# Designing a minibinder against dCMP deaminase

Target, dCMP deaminase (possibly a single domain): MNKKLENRCSWQEYFMRLCETVAERGTCDRAYVGAIIVNSENRIVSTGYNGSISGDKHCSEVGHEMRDGHCIRTIHAEQNALYYCAKEGISVKDCSIYVTHFPCLNCTKAIIQAGIKHIYYRTGYRIDEYAIKLLQSSNVLYTKL

Starting binder: DEEEMRFLQKLQREFEKVAKKNPGDDAEELGRKFIKLAKDFIEKHGMNYTEEEIEDIVNYNML

All structures and changes in binding described here were predicted by computer, and none was measured.

## Contacts across the three helices

The first mutant was Asp25Asn+Asp56Lys+Tyr60Met. In the starting binder, loop residue Asp25 grazed the target's Met66, and Asp56, on the third helix, lay against target Tyr125. Tyr60 packed against the target's Val33, His101 and Arg126 and hydrogen-bonded to the backbone of Phe102. The combination was predicted to be damaging, and the starting design remained the current lead. No reliable binding pose emerged, so the charge reversal at 56 could not be separated from the other mutations.

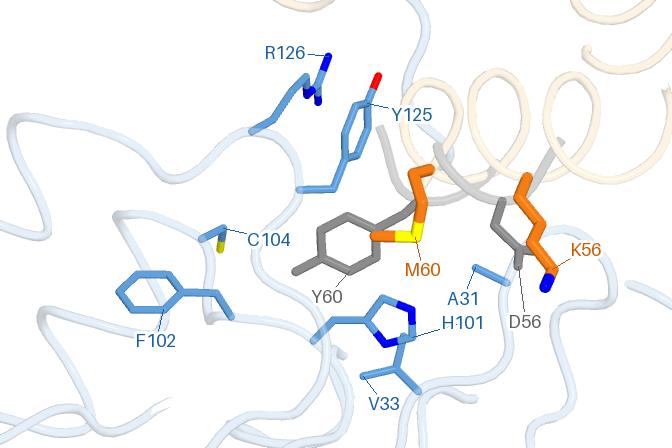
Tyr60Met and Asp56Lys near target Val33, His101, Tyr125 and Arg126, with old side chains gray, new ones orange and target residues blue. Throughout, dashed lines are the polar contacts of just the one model drawn; the discussion ignores those that don't recur across predictions.

Leu8Ile altered a first-helix residue that rested on the target's Tyr125. It came out behind in the prediction, again without a trustworthy pose. Isoleucine branches next to the backbone, which may have suited the helix or the approach to the tyrosine less well.

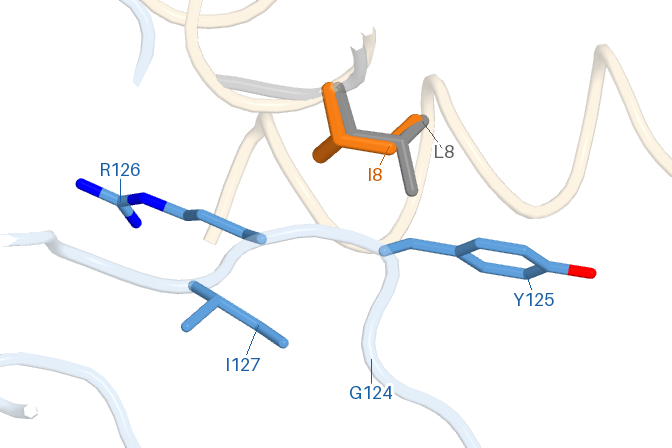
Leu8Ile, overlaid on the earlier pose, beside target Tyr125, Arg126 and Ile127.

In Arg13Glu+Glu28Gly+Met62Lys, Arg13 had formed a salt bridge with the target's Glu129, and Glu28 had only brushed target Arg30. Met62 had packed against the target's Arg30 and Met66 while pairing backbones with Cys71. Predicted binding was weaker, and the model could not place the binder with confidence. Like charges might have repelled at both 13 and 62, and glycine could have loosened the second helix.

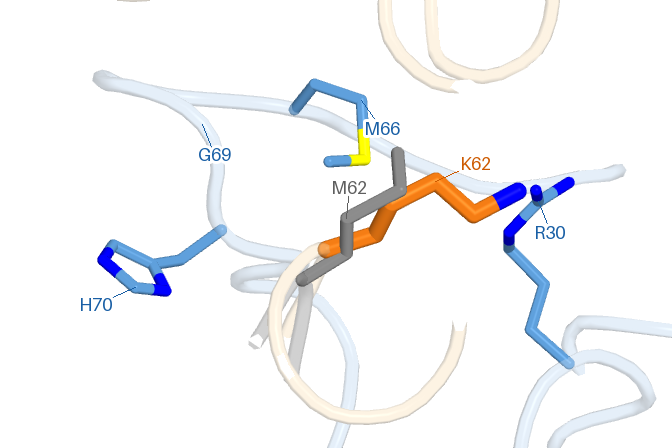
Met62Lys, overlaid on the earlier pose, with target Arg30, Met66, Gly69 and His70.

Next came Gln9Ile+Asp56Glu+Leu63Gln. Gln9 had hydrogen-bonded to the backbone of target Ile127 and leaned on Glu129, while Asp56 touched target Tyr125. The terminal Leu63 had packed on the target's Ala31, its backbone bonding to His70 and Arg126. The set was predicted to be tolerated, leaving the current lead unchanged. Ile9 packed against target Ile127 and Glu129, and Glu56 and Gln63 kept their predecessors' contacts, although binder Leu8 left Tyr125. Small gains and losses may have cancelled.

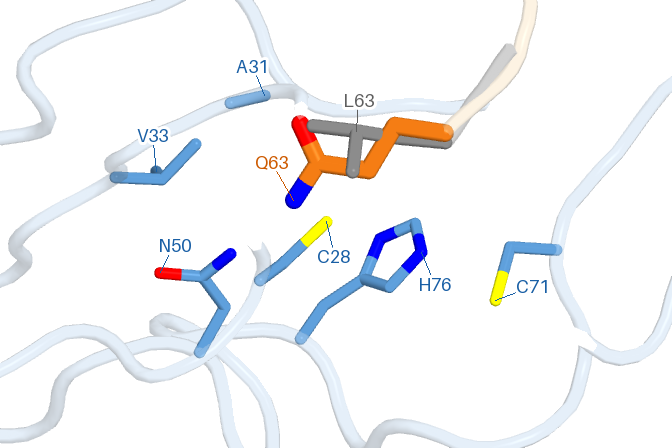
Leu63Gln among target Ala31, Val33, Asn50 and His76.

Arg13His+Ala19Gly+Glu28Asp changed the salt-bridge partner of target Glu129, an alanine at the edge of target Asp68 and Gly69, and the glutamate near target Arg30. Predicted binding stayed about level, and the mutations were not kept. His13 had no stable contact and Gly19 remained peripheral, but Asp28 formed a salt bridge with Arg30. The binder's Lys20 and Leu30 also reached the target's Asp68 and Met66, respectively. These additions perhaps offset the lost bridge.

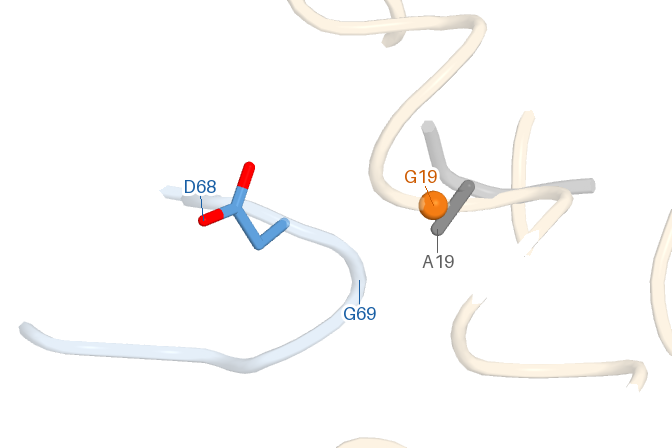
Ala19Gly opposite target Asp68 and Gly69.

Gln9Ile+Glu28Asp+Tyr60Ile revisited the glutamine beside target Ile127 and Glu129, the glutamate near Arg30, and the tyrosine lying among Val33, His101 and Arg126. It came out far ahead in the prediction and became the current lead. Ile9 packed on target Glu129, and Asp28 again bridged to Arg30. Ile60 gave up the target's Val33 and Phe102, but packed against His101, Tyr125 and Arg126, bonding to the last through its backbone. Elsewhere, binder Gln12 bonded to the backbone of target Ile127 and binder Glu53 reached Tyr125, while Leu63 left target Ala31.

The first two mutations had already appeared in neutral mutants, suggesting that a compact hydrophobic residue at 60 mattered. It was never tested alone, however, so the gain belonged to the combination.

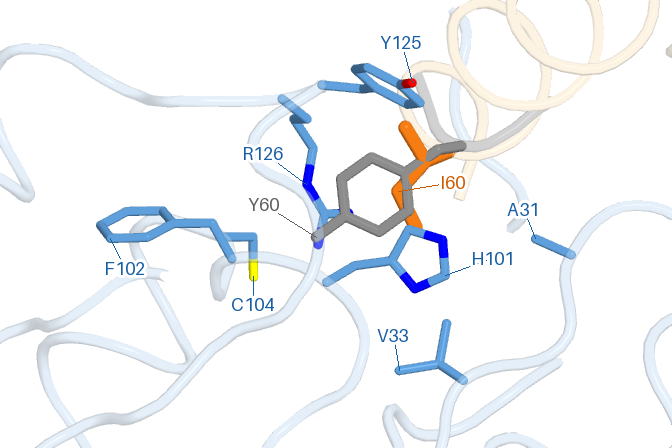
Tyr60Ile with target Val33, His101, Phe102, Tyr125 and Arg126.

## The binder's loop and C-terminal end

Asp26Phe replaced a loop residue that had only fleeting contact with the target's Met66. The mutation was expected to hurt and was dropped. Phe26 found no lasting partner, and binder Glu53 lost touch with target Tyr125. The ring probably remained exposed, and the loop may have preferred a small polar residue.

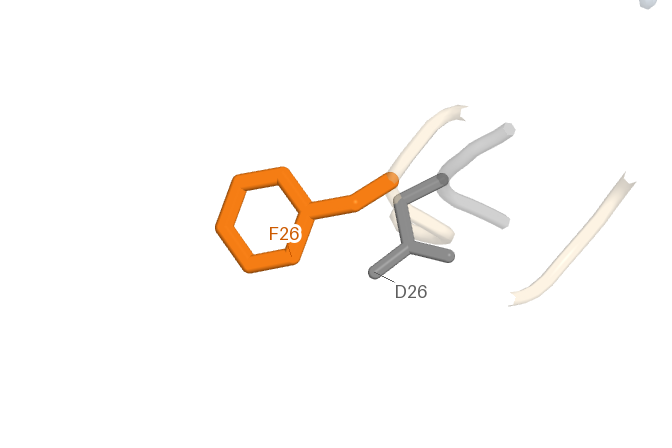
Asp26Phe, with no target residue close enough to be drawn.

Leu63Gln was then tested alone. In the current lead, Leu63 packed on the target's His76 and bonded through its backbone to His70 and Arg126. The mutation was predicted to be advantageous and was carried forward. Gln63 kept the His70 and His76 contacts and now bonded to Arg126 with its side chain, although binder Ile60 lost its backbone bond to that arginine. An amide plausibly suited these polar surroundings better than leucine. Its earlier appearance in a neutral mutant suggested that the benefit depended on the other residues present.

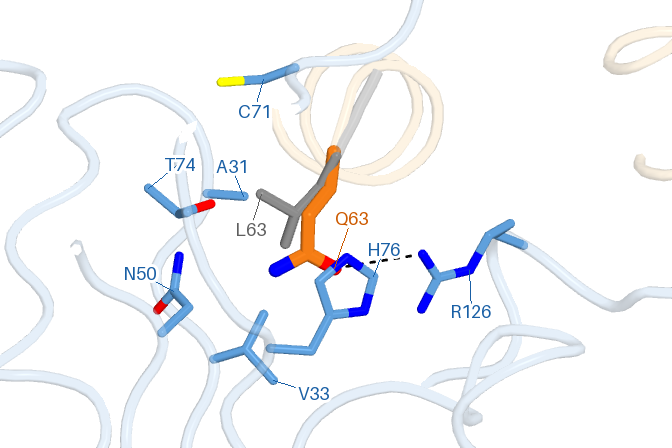
Leu63Gln near target Asn50, Cys71, His76 and Arg126.

Met62Gln made the same substitute one position earlier, where methionine packed on target Arg30 and paired backbones with Cys71. Predicted binding was weaker, so Met62 stayed. Gln62 preserved those contacts and added a hydrogen bond to Arg30, and new contacts appeared with the target's Asp29 to Ala31. However, binder Asn59 lost its hydrogen bonds to Arg30, and Gln63 its bond to target Arg126. The new amide may have competed with Asn59, disturbing an existing network.

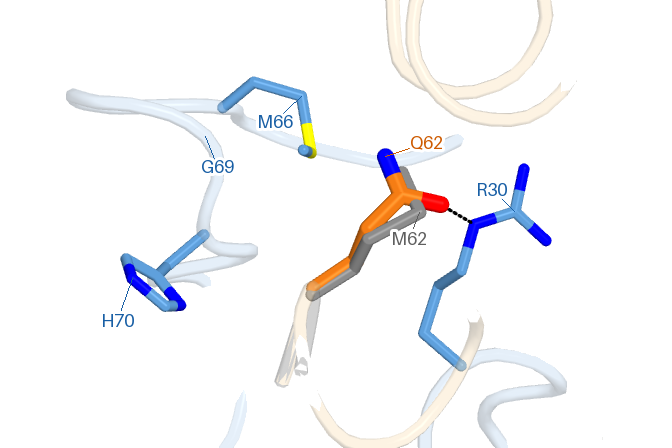
Met62Gln beside target Arg30, Met66 and His70.

## The faces of the first and second helices

Ala19Asn+Ala27Tyr+Asn61Glu touched all three helices. Ala19 had skirted the target's Asp68 and Gly69, and Ala27 had packed on His64 and Met66. Asn61 had rested on target Arg126, bonding to the backbone of Tyr125 and, through its own backbone, to His70. The mutant fell far behind in the prediction and was discarded.

Locally, each new residue made contacts: Asn19 bonded to the backbone of target Asp68, Tyr27 extended to Arg30 and Cys71, and Glu61 formed a salt bridge with Arg126. Yet the bond to Tyr125 disappeared, and the binder's Met5, Gln12 and Arg13 lost their hold on target Ile127 and Glu129. The mutations may together have shifted the first helix away.

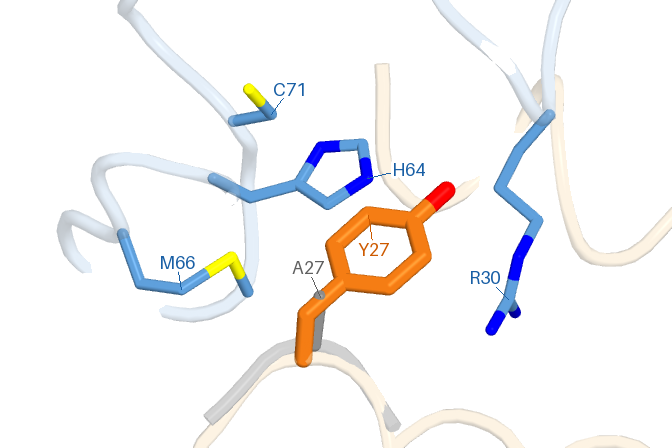
Ala27Tyr with target Arg30, His64, Met66 and Cys71.

Ile9Glu changed the first-helix residue that packed against the target's Glu129. It was predicted to be severely damaging, with no dependable pose, and Ile9 was retained. Uncharged glutamine and isoleucine had both been accommodated here, so repulsion between neighbouring carboxylates was a likely cause.

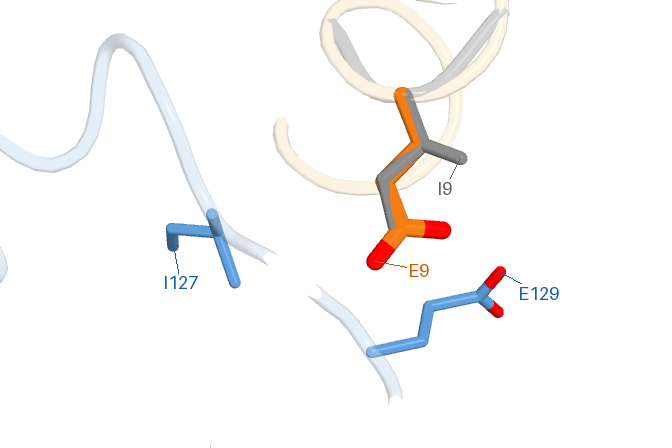
Ile9Glu, overlaid on the earlier pose, facing target Ile127 and Glu129.

Leu8Met returned to the leucine lying on target Tyr125. This mutant came out ahead in the prediction and became the current lead. Met8 kept the tyrosine contact, while the binder's Met5, Ile9 and Met62 gained packing on the target's Ile132, Ile127 and Met66, respectively. A flexible, unbranched chain may have let the helix settle more closely than leucine or the stiffer isoleucine allowed.

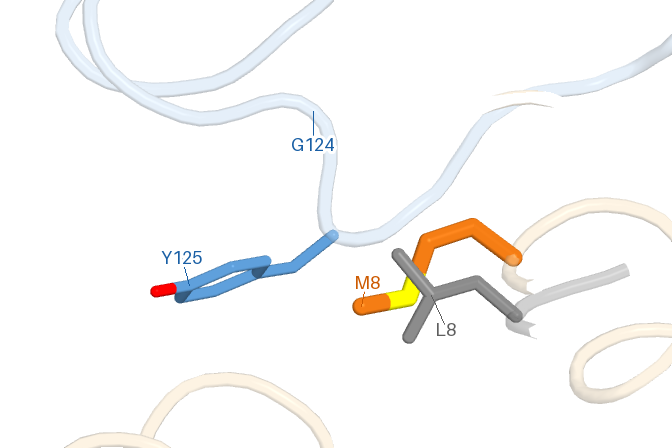
Leu8Met against target Gly124 and Tyr125.

Gly31Glu added an acidic side chain to the second helix, where glycine had scarcely reached the target's Arg30. It was predicted to be tolerated but was not adopted. Glu31 formed a salt bridge with Arg30, while binder Asn59 lost its hydrogen bond to that side chain. The arginine seemed merely to have exchanged partners.

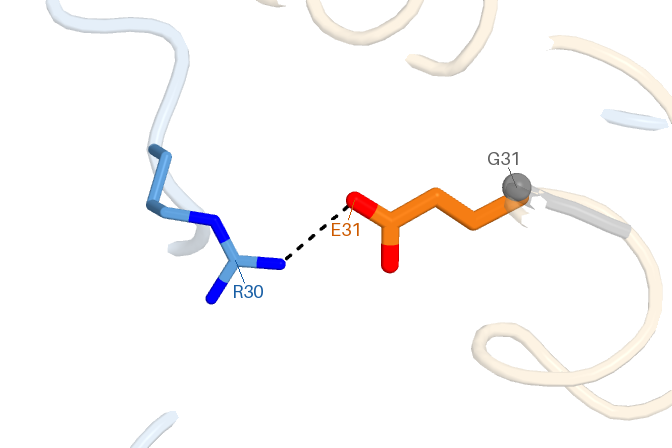
Gly31Glu next to target Arg30.

Ala27Gln enlarged a residue that, in the current lead, packed on the target's Arg30, His64 and Met66 and bonded to Arg30 through its backbone. Predicted binding hardly moved, and alanine was kept. Gln27 maintained the packing and made side-chain hydrogen bonds to Arg30 and His64. These perhaps only repaid the cost of ordering a flexible side chain and stripping away its water.

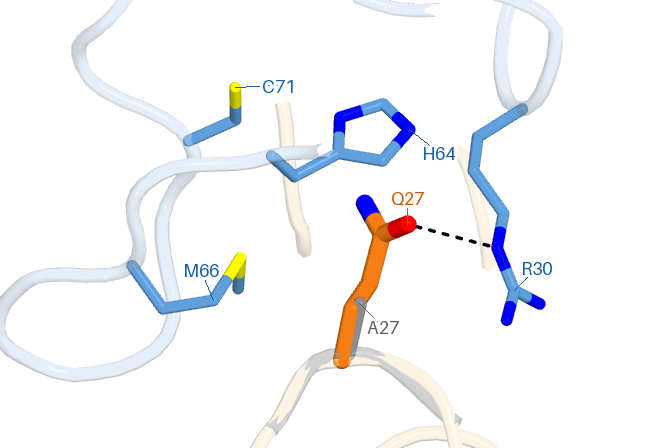
Ala27Gln with target Arg30, His64, Met66 and Cys71.

## Position 12 and the target loop around Ile127

Gln12His replaced a first-helix residue that by then hydrogen-bonded to the backbone of target Asp128. The mutation was expected to help, and it entered the current lead. His12 packed against the target's Ile127 and Asp128, and binder Met8 also reached Ile127. A small, polar ring probably fitted this partly hydrophobic, partly charged surface. Binder Gln63 lost its side-chain bond to target Arg126, so that bond was apparently dispensable.

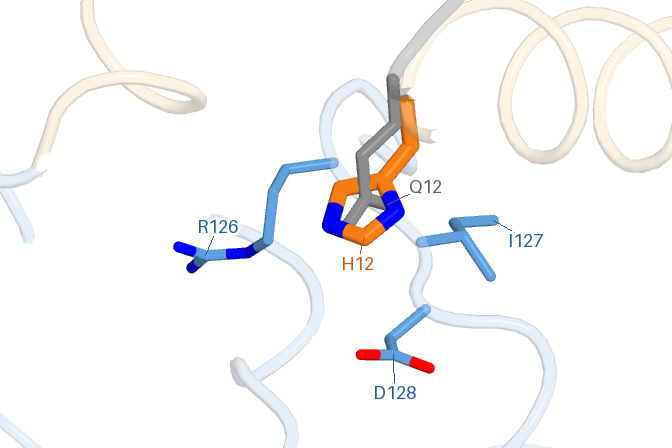
Gln12His beside target Arg126, Ile127 and Asp128.

His12Phe exchanged the ring lying on target Ile127 and Asp128 for a larger, nonpolar one. Predicted binding was much weaker, and His12 stayed. Phe12 packed instead on the target's Tyr125 and Arg126. Binder Glu4 lost its salt bridge to target Lys144, and Met5 came away from Ile127 and Ile132. The binder's Met62 and Gln63 gained contacts with target Arg30 and Ala31, evidently without compensating. The bulkier ring may have pried the start of the helix loose.

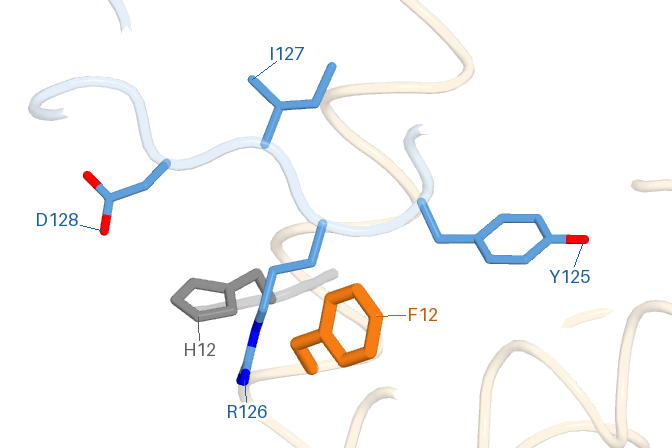
His12Phe with target Tyr125, Arg126, Ile127 and Asp128.

## What the target favors

The best design carried Leu8Met+Gln9Ile+Gln12His+Glu28Asp+Tyr60Ile+Leu63Gln. It had a confidently modelled interface and far stronger predicted binding than the start.

Final binder: DEEEMRFMIKLHREFEKVAKKNPGDDADELGRKFIKLAKDFIEKHGMNYTEEEIEDIVNINMQ

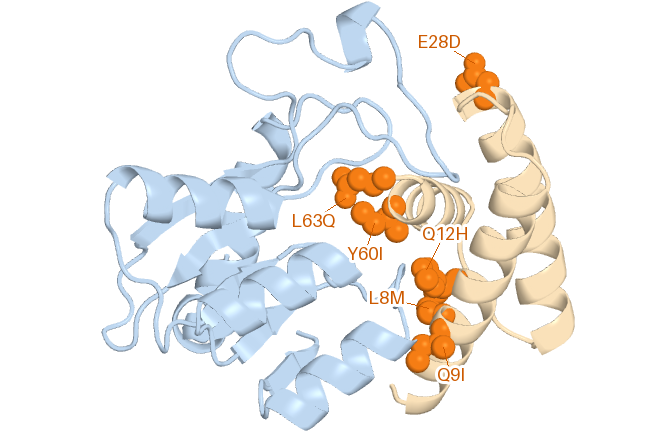
The whole final complex, with the target pale blue, the binder pale orange and the side chains that differ from the start as orange spheres.

The predictions favored a first helix seated along the target's Tyr125 to Glu129. This meant flexible methionine at binder position 8, an uncharged residue such as isoleucine at 9, and a modest polar ring at 12. Binder Met5 covered the target's Ile127, Ile132 and Tyr142, while Glu4 and Arg13 paired with target Lys144 and Glu129.

At the other end, the favored binder placed a compact hydrophobic residue at 60 against target His101, Tyr125 and Arg126, though this was supported only in combination. It preferred methionine at 62 and glutamine at 63, and kept Asn61 bonded to the backbone of target Tyr125. Binder Asp28 and Asn59 engaged target Arg30, and further partners for that arginine brought no predicted gain.

The predictions argued against a negative charge at binder position 9, isoleucine at 8, phenylalanine at 12 or 26, and glutamine at 62. New hydrogen bonds and salt bridges were expected to offer little when they displaced existing ones or came at the expense of the first helix's packing.